The binder covers a mostly helical surface of an ABM domain-containing protein from the Bacteroidota/Chlorobiota group. This surface mixes aromatic, aliphatic and polar side chains and runs through a short loop into a strand. The structures and binding effects described here are all computed, and none has been measured.

Target sequence: MSIEYIRFKIGEEHQFNFVQAIREACKIIAAYPECLNYEIIQCEEDTTLFVWRIAWTSTDAHLNGFRKDKIFEPFYQLMQPFISFIQEMNHYNKIV

Starting binder, a 92-residue minibinder: MSLKDKINELSEEKQKKLKEVAEEFKEFLKEELGNDVPLEKIEEMFLQIIRGEIPEKTLEKNGIFLAQYPPSEGAEEKVKKFIKKLLKKLKQ

Predicted starting complex, target first:
Amino acid sequence: MSIEYIRFKIGEEHQFNFVQAIREACKIIAAYPECLNYEIIQCEEDTTLFVWRIAWTSTDAHLNGFRKDKIFEPFYQLMQPFISFIQEMNHYNKIV
Amino acid sequence: MSLKDKINELSEEKQKKLKEVAEEFKEFLKEELGNDVPLEKIEEMFLQIIRGEIPEKTLEKNGIFLAQYPPSEGAEEKVKKFIKKLLKKLKQ
């Protein structure tokens, strides 16, 4: 199991559109068999900071499965405006 | 603060480097990968590096993600190499 963390810094003027796009993007990844679960959370101490946590069956299933599947196109179109706001995008192993 | 306002806060030298690098990446994406990304999105991405807001490795990953559609053979390695070239230009 691979845990993807995507950290965004979204200025307040972009947050409404970001949240709408994320809602639709989440529907897409939730339909993909190799996506186990997800959540999107907002920092209390700084409301411009968001983390999208996505559990994949593996990093390979994400990068060589989902990202290469035809279902990726609508996901990319939704997220493309916000890629420039990504501050971190990594895969993590669960340790505990 | 708008993207234009953030760019205008940079020195004239940094503004020139940002524009040069962003235009080179846009041309690369279009000509080599068939991906026509708006210039302002590329400027936003490189501005994060100039402002010290992200590490270089994050810029590489963001550039790869930005180039992920349409699919292109060898795109990931080409983008990584090209971003490294552009990062050297920004440091000059």

The site extends from target Arg67 to Asn90, and the binder meets it with its third and fourth helices and nearby loops. Each variant makes one replacement in the binder and is compared with the running best, initially the starting design.

## Tyrosine at position 66

Leu66→Tyr is strongly disfavored by the calculation. Leu66, in the binder's fourth helix, rests against target Gln80 and Ile83 while its backbone hydrogen-bonds to target Tyr76. The variant has no reliably modelled placement, so its contacts are unknown, but the site may suit a compact hydrophobic group better than a long, polar-tipped ring. Leucine stays.

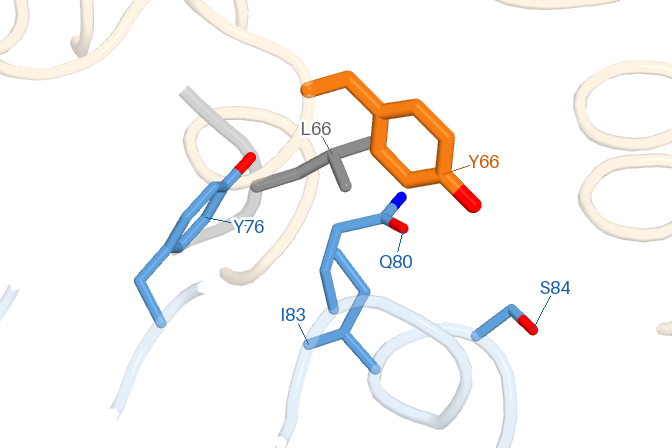
Leu66→Tyr near target Tyr76, Gln80 and Ile83, with the old side chain gray, the new one orange and target residues blue. Throughout, dashed lines are the polar contacts of just the one model drawn; the text counts only contacts that most of the models share.

## Glutamine at position 41

Lys41→Gln is predicted to strengthen binding. In the third helix, the lysine touches target Pro81 and hydrogen-bonds to its backbone. Glutamine still touches the proline but bonds to target Gln80, plausibly a good partner because both amides can donate and accept. Elsewhere, binder Asn35 and Phe65 gain contact with target Tyr76, and binder Met45 with target Ser84. This variant becomes the running best.

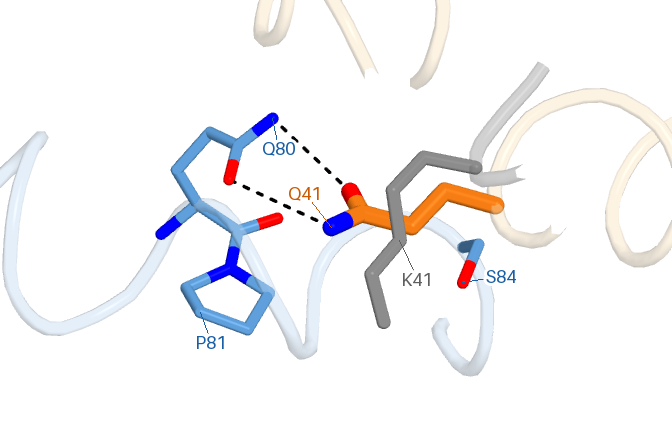
Lys41→Gln beside target Gln80, Pro81 and Ser84.

## Aspartate at position 62

Asn62→Asp is predicted to weaken binding greatly. Asn62, in the fourth helix, touches target Ile86 and hydrogen-bonds to its backbone. Aspartate lies against target Ile83 and Ile86 without that bond. The likely cost is a charge with no hydrogen to donate, held against hydrophobic side chains. Asparagine is kept.

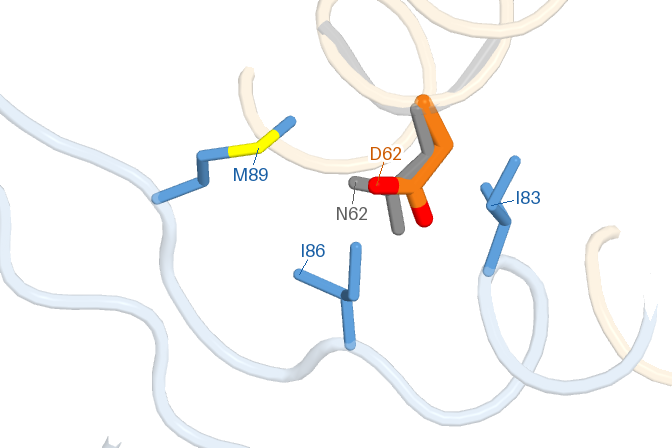
Asn62→Asp with target Ile83, Ile86 and Met89.

## Tryptophan at position 69

Tyr69→Trp leaves predicted binding about the same. From the loop after the fourth helix, Tyr69 contacts target Glu73 and Tyr76 and hydrogen-bonds to the glutamate. Tryptophan preserves these interactions and reaches target Phe72, while binder Gln48 gains a bond to target Gln87. The larger ring appears to fit without adding an advantage, and tyrosine remains.

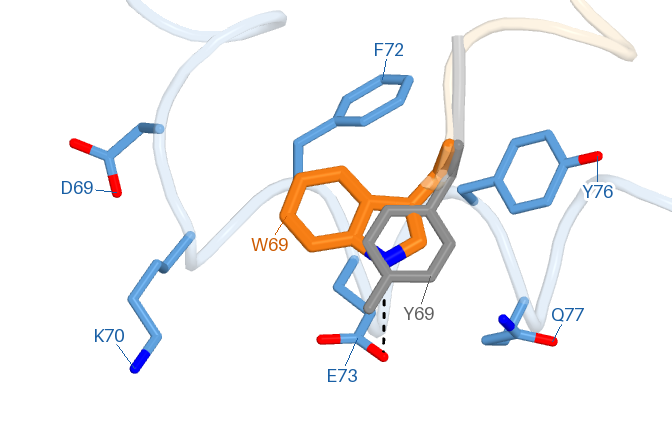
Tyr69→Trp near target Phe72, Glu73 and Tyr76.

## Glycine at position 41

The calculation disfavors Gln41→Gly. Removing the side chain removes the bond to target Gln80 and the contact with target Pro81, and binder Phe65 loses touch with target Tyr76. Glycine's backbone bonds to target Ser84, apparently too little compensation. Glycine also tends to destabilize helices. Gln41 is retained.

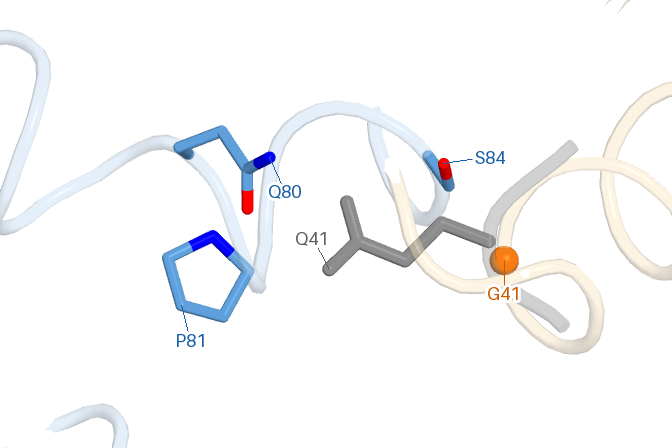
Gln41→Gly with target Gln80, Pro81 and Ser84.

## Alanine at position 68

Gln68→Ala is favored by the calculation. The glutamine, at the end of the fourth helix, lies against target Arg67 and Phe72, whereas alanine touches only Phe72. The contacts alone do not explain the gain, although alanine suits helices and has no flexible polar side chain to immobilize. The running best now carries Gln41 and Ala68.

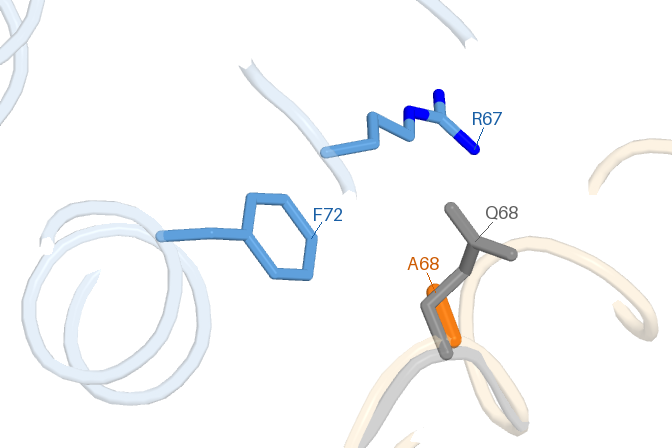
Gln68→Ala beside target Arg67 and Phe72.

## Tyrosine at position 65

With Phe65→Tyr, predicted binding weakens sharply. Phe65 extends from the fourth helix into a largely hydrophobic patch of target Arg67, Phe72, Phe75, Tyr76, Ile83, Ile86 and Met89. Tyrosine keeps its packing only with Arg67, Ile83 and Met89, though its backbone bonds to Tyr76. Binder Asn35 and Ala68 also lose their contacts with target Tyr76 and Phe72, respectively. The hydroxyl probably cannot be buried here without shifting the ring, and phenylalanine stays.

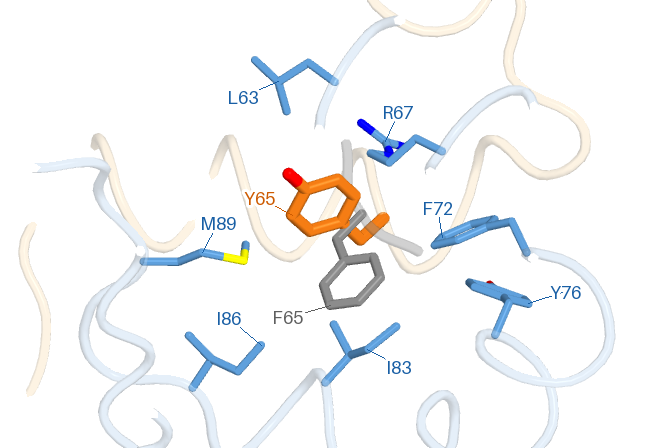
Phe65→Tyr among target Arg67, Phe72, Tyr76, Ile83, Ile86 and Met89.

## Aspartate at position 41

Gln41→Asp is heavily disfavored by the calculation. Aspartate still bonds to target Gln80 but no longer touches target Pro81, and binder Phe65 loses contact with target Arg67. A bond to Gln80 thus seems insufficient. The short acid may be repelled by nearby backbone carbonyls, which would explain why it fares worse than glycine. Glutamine remains.

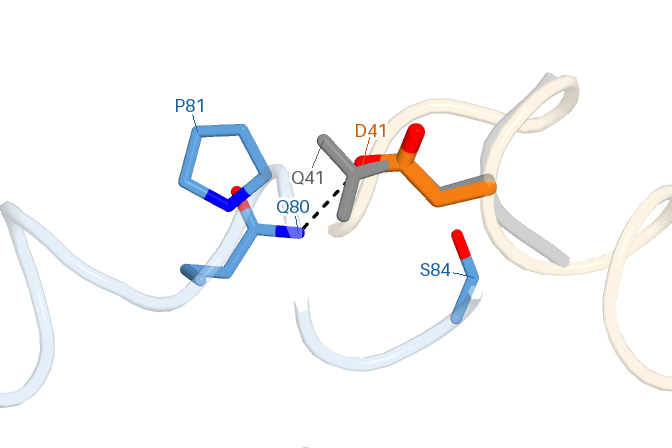
Gln41→Asp near target Gln80, Pro81 and Ser84.

## Lysine at position 38

Pro38→Lys makes little difference to predicted binding. This loop proline only grazes target Gln80, and lysine finds no lasting partner. Binder Gln41 gains a bond to the backbone of target Gln80, with no net benefit. The position appears peripheral, and the running best is unchanged.

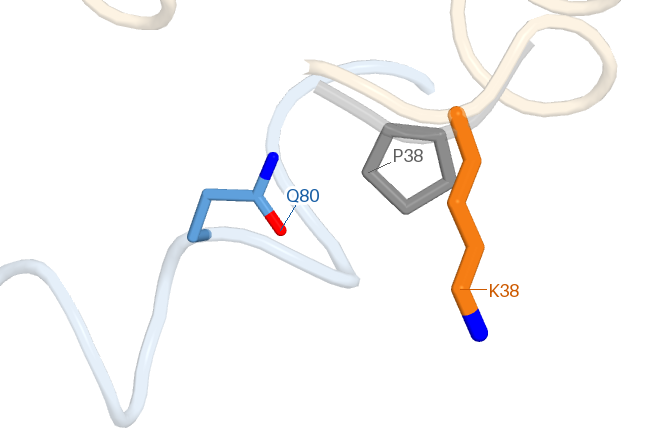
Pro38→Lys near target Gln80.

## Isoleucine at position 69

Tyr69→Ile is predicted to weaken binding substantially. Tyrosine lies against target Glu73 and Tyr76, but the variant cannot be placed with confidence, so no new contacts can be assigned. Since tryptophan is tolerated, a short, branched side chain may lack the reach and flat face needed here. Tyr69 is kept.

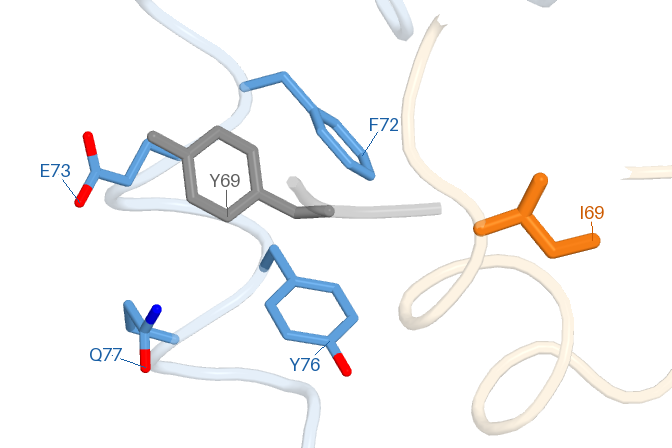
Tyr69→Ile laid onto the earlier design's pose, near target Phe72, Glu73 and Tyr76.

## Threonine at position 54

The calculation strongly disfavors Ile54→Thr. Ile54, in the loop between the third and fourth helices, leans against target Gln87. With threonine, the arrangement of the complex becomes uncertain. That contact hardly explains so large an effect, and the smaller, more polar residue may also unsettle the binder's own packing. Isoleucine stays.

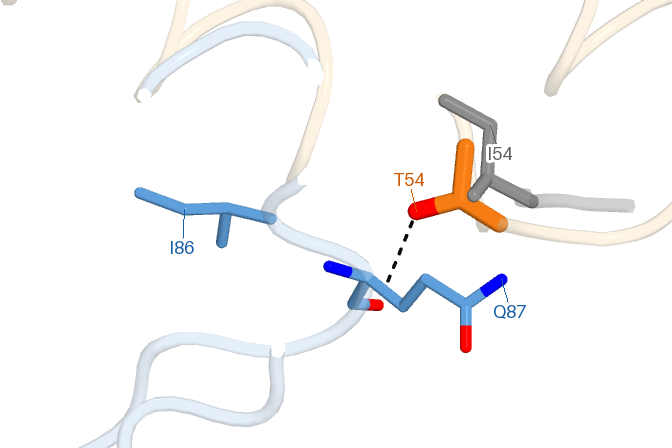
Ile54→Thr beside target Ile86 and Gln87.

## Phenylalanine at position 69

Tyr69→Phe has no appreciable effect on predicted binding. The ring still meets target Glu73 and Tyr76, but the hydrogen bond to Glu73 disappears with the hydroxyl. Alongside the tryptophan and isoleucine variants, this suggests that the aromatic ring matters more than the bond. The running best keeps tyrosine.

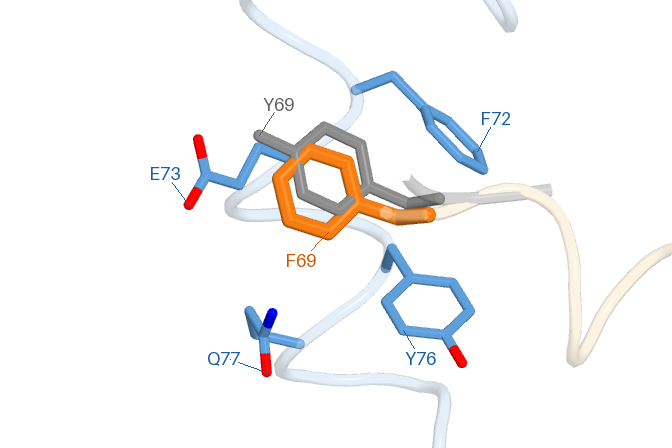
Tyr69→Phe with target Phe72, Glu73 and Tyr76.

## Lysine at position 66

Leu66→Lys brings a large predicted loss of binding. In the running best, leucine touches target Ile83 and its backbone bonds to target Tyr76. Lysine, like tyrosine, gives no dependable model of the complex. Both are longer than leucine and end in polar groups, so either size or polarity could be responsible. Leu66 is retained.

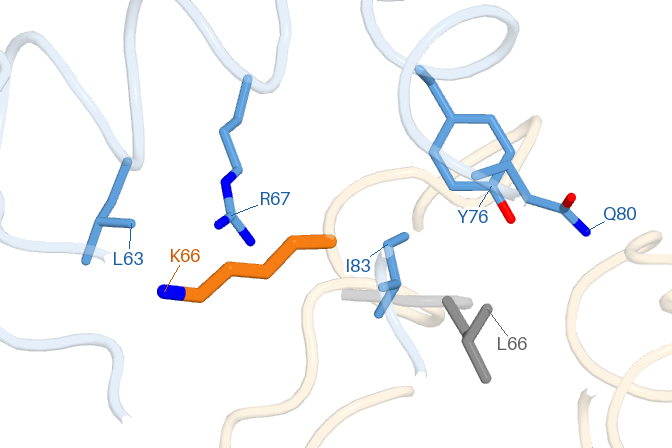
Leu66→Lys laid onto the earlier design's pose, near target Tyr76, Gln80 and Ile83.

## Glutamine at position 62

Asn62→Gln is predicted to strengthen binding. Glutamine keeps the bond to the backbone of target Ile86, adds one to the backbone of target Ser84, and shifts its packing from Ile86 to target Ile83 and Ser84. The extra methylene probably gives the amide better reach while preserving the donor that aspartate lacks. Elsewhere, binder Gln41 and Leu66 gain interactions with target Gln80, and binder Gln48 with target Gln87. Gln62 joins Gln41 and Ala68 in the running best.

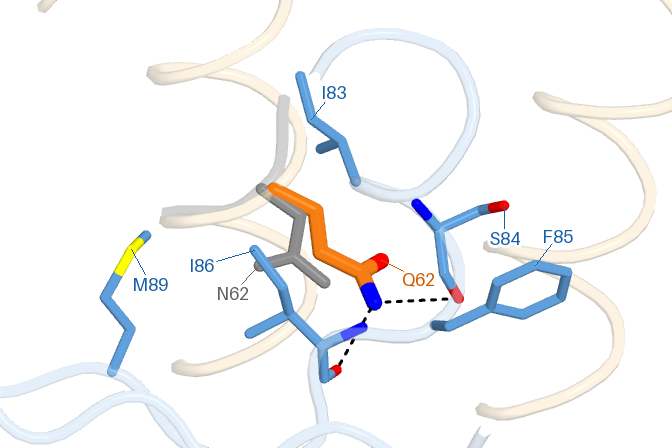
Asn62→Gln beside target Ile83, Ser84 and Ile86.

## Tryptophan at position 44

Glu44→Trp is neither favored nor disfavored by the calculation. In the third helix, glutamate touches target Ser84 and Phe85 and hydrogen-bonds to the serine. Tryptophan touches both but loses the bond. Its broad surface may offset that loss, or the bond may contribute little. Glutamate remains.

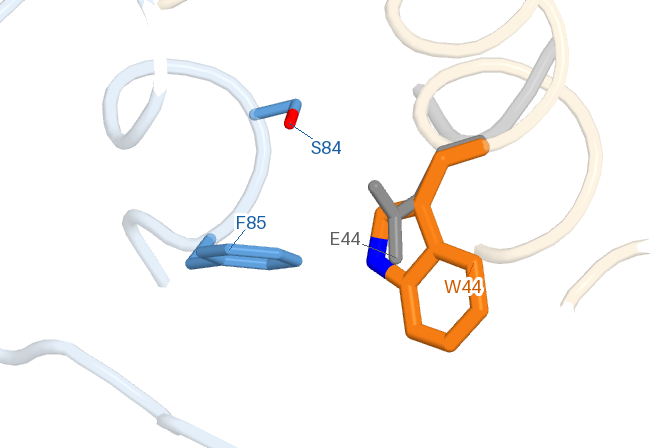
Glu44→Trp with target Ser84 and Phe85.

## Isoleucine at position 65

Phe65→Ile is predicted to weaken binding. Isoleucine keeps contact with target Ile83, Ile86 and Met89 but falls short of target Phe72 and Tyr76. Binder Gln41 gains packing with target Gln80, while binder Ile54 and Gln62 lose theirs with target Gln87 and Ile83, respectively. The loss is milder than with tyrosine, suggesting that the patch tolerates underfilling better than an added hydroxyl. Phe65 stays.

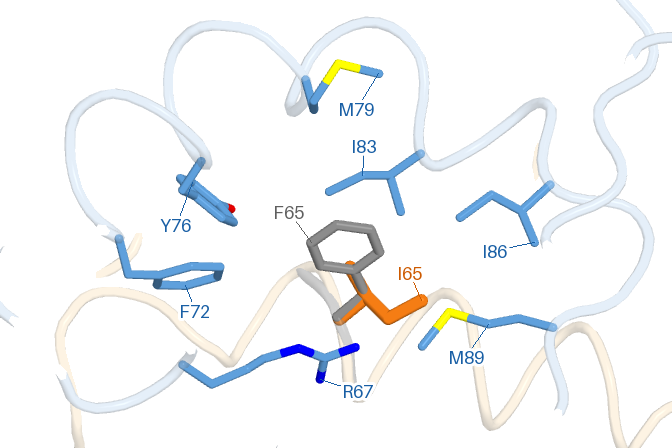
Phe65→Ile among target Phe72, Tyr76, Ile83, Ile86 and Met89.

## Tyrosine at position 37

Val37→Tyr is disfavored by the calculation. The loop valine makes only glancing contact with target Gln80, whereas tyrosine lies against it and bonds to its backbone. However, binder Gln41 loses its bonds to Gln80, and binder Leu66 loses its backbone bond to target Tyr76. The ring seems to displace more useful interactions than it supplies, and valine is kept.

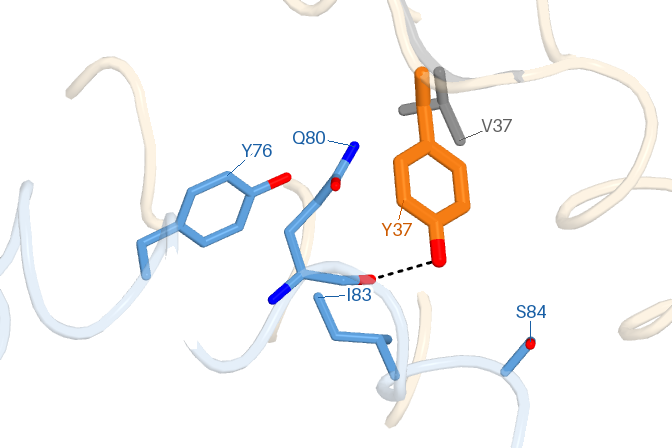
Val37→Tyr near target Tyr76, Gln80 and Ile83.

## What the target wants

The best design overall carries Lys41→Gln/Asn62→Gln/Gln68→Ala. Its interface is modelled with confidence, and it is predicted to bind far more strongly than the starting design.

Final sequence: MSLKDKINELSEEKQKKLKEVAEEFKEFLKEELGNDVPLEQIEEMFLQIIRGEIPEKTLEKQGIFLAAYPPSEGAEEKVKKFIKKLLKKLKQ

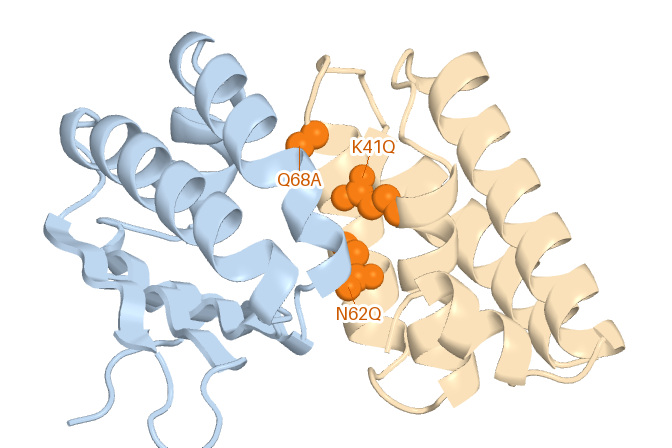
The final complex, with the target pale blue, the binder pale orange and side chains that differ from the start as orange spheres.

The predictions favor a hydrophobic center flanked by neutral amides. Binder position 65 does best with phenylalanine, spanning target Phe72, Tyr76, Ile83, Ile86 and Met89. Beside it, they favor leucine at 66, a small alanine at 68 and an aromatic ring at 69. Glutamine suits binder position 41, facing target Gln80, and position 62, facing the backbone of target Ser84 and Ile86. Binder Ile54 is worth keeping against target Gln87. Binder Gln48, Thr58 and Lys61 also bond to the target's strand, though they are untested here, while positions 38 and 44 tolerate the replacements tried.

The calculations argue against aspartate at 41 or 62, long polar-tipped side chains at 66, tyrosine at 65 or 37, and shrinking the side chains at 41, 54, 65 or 69. An added contact is most promising when the surrounding interactions survive it.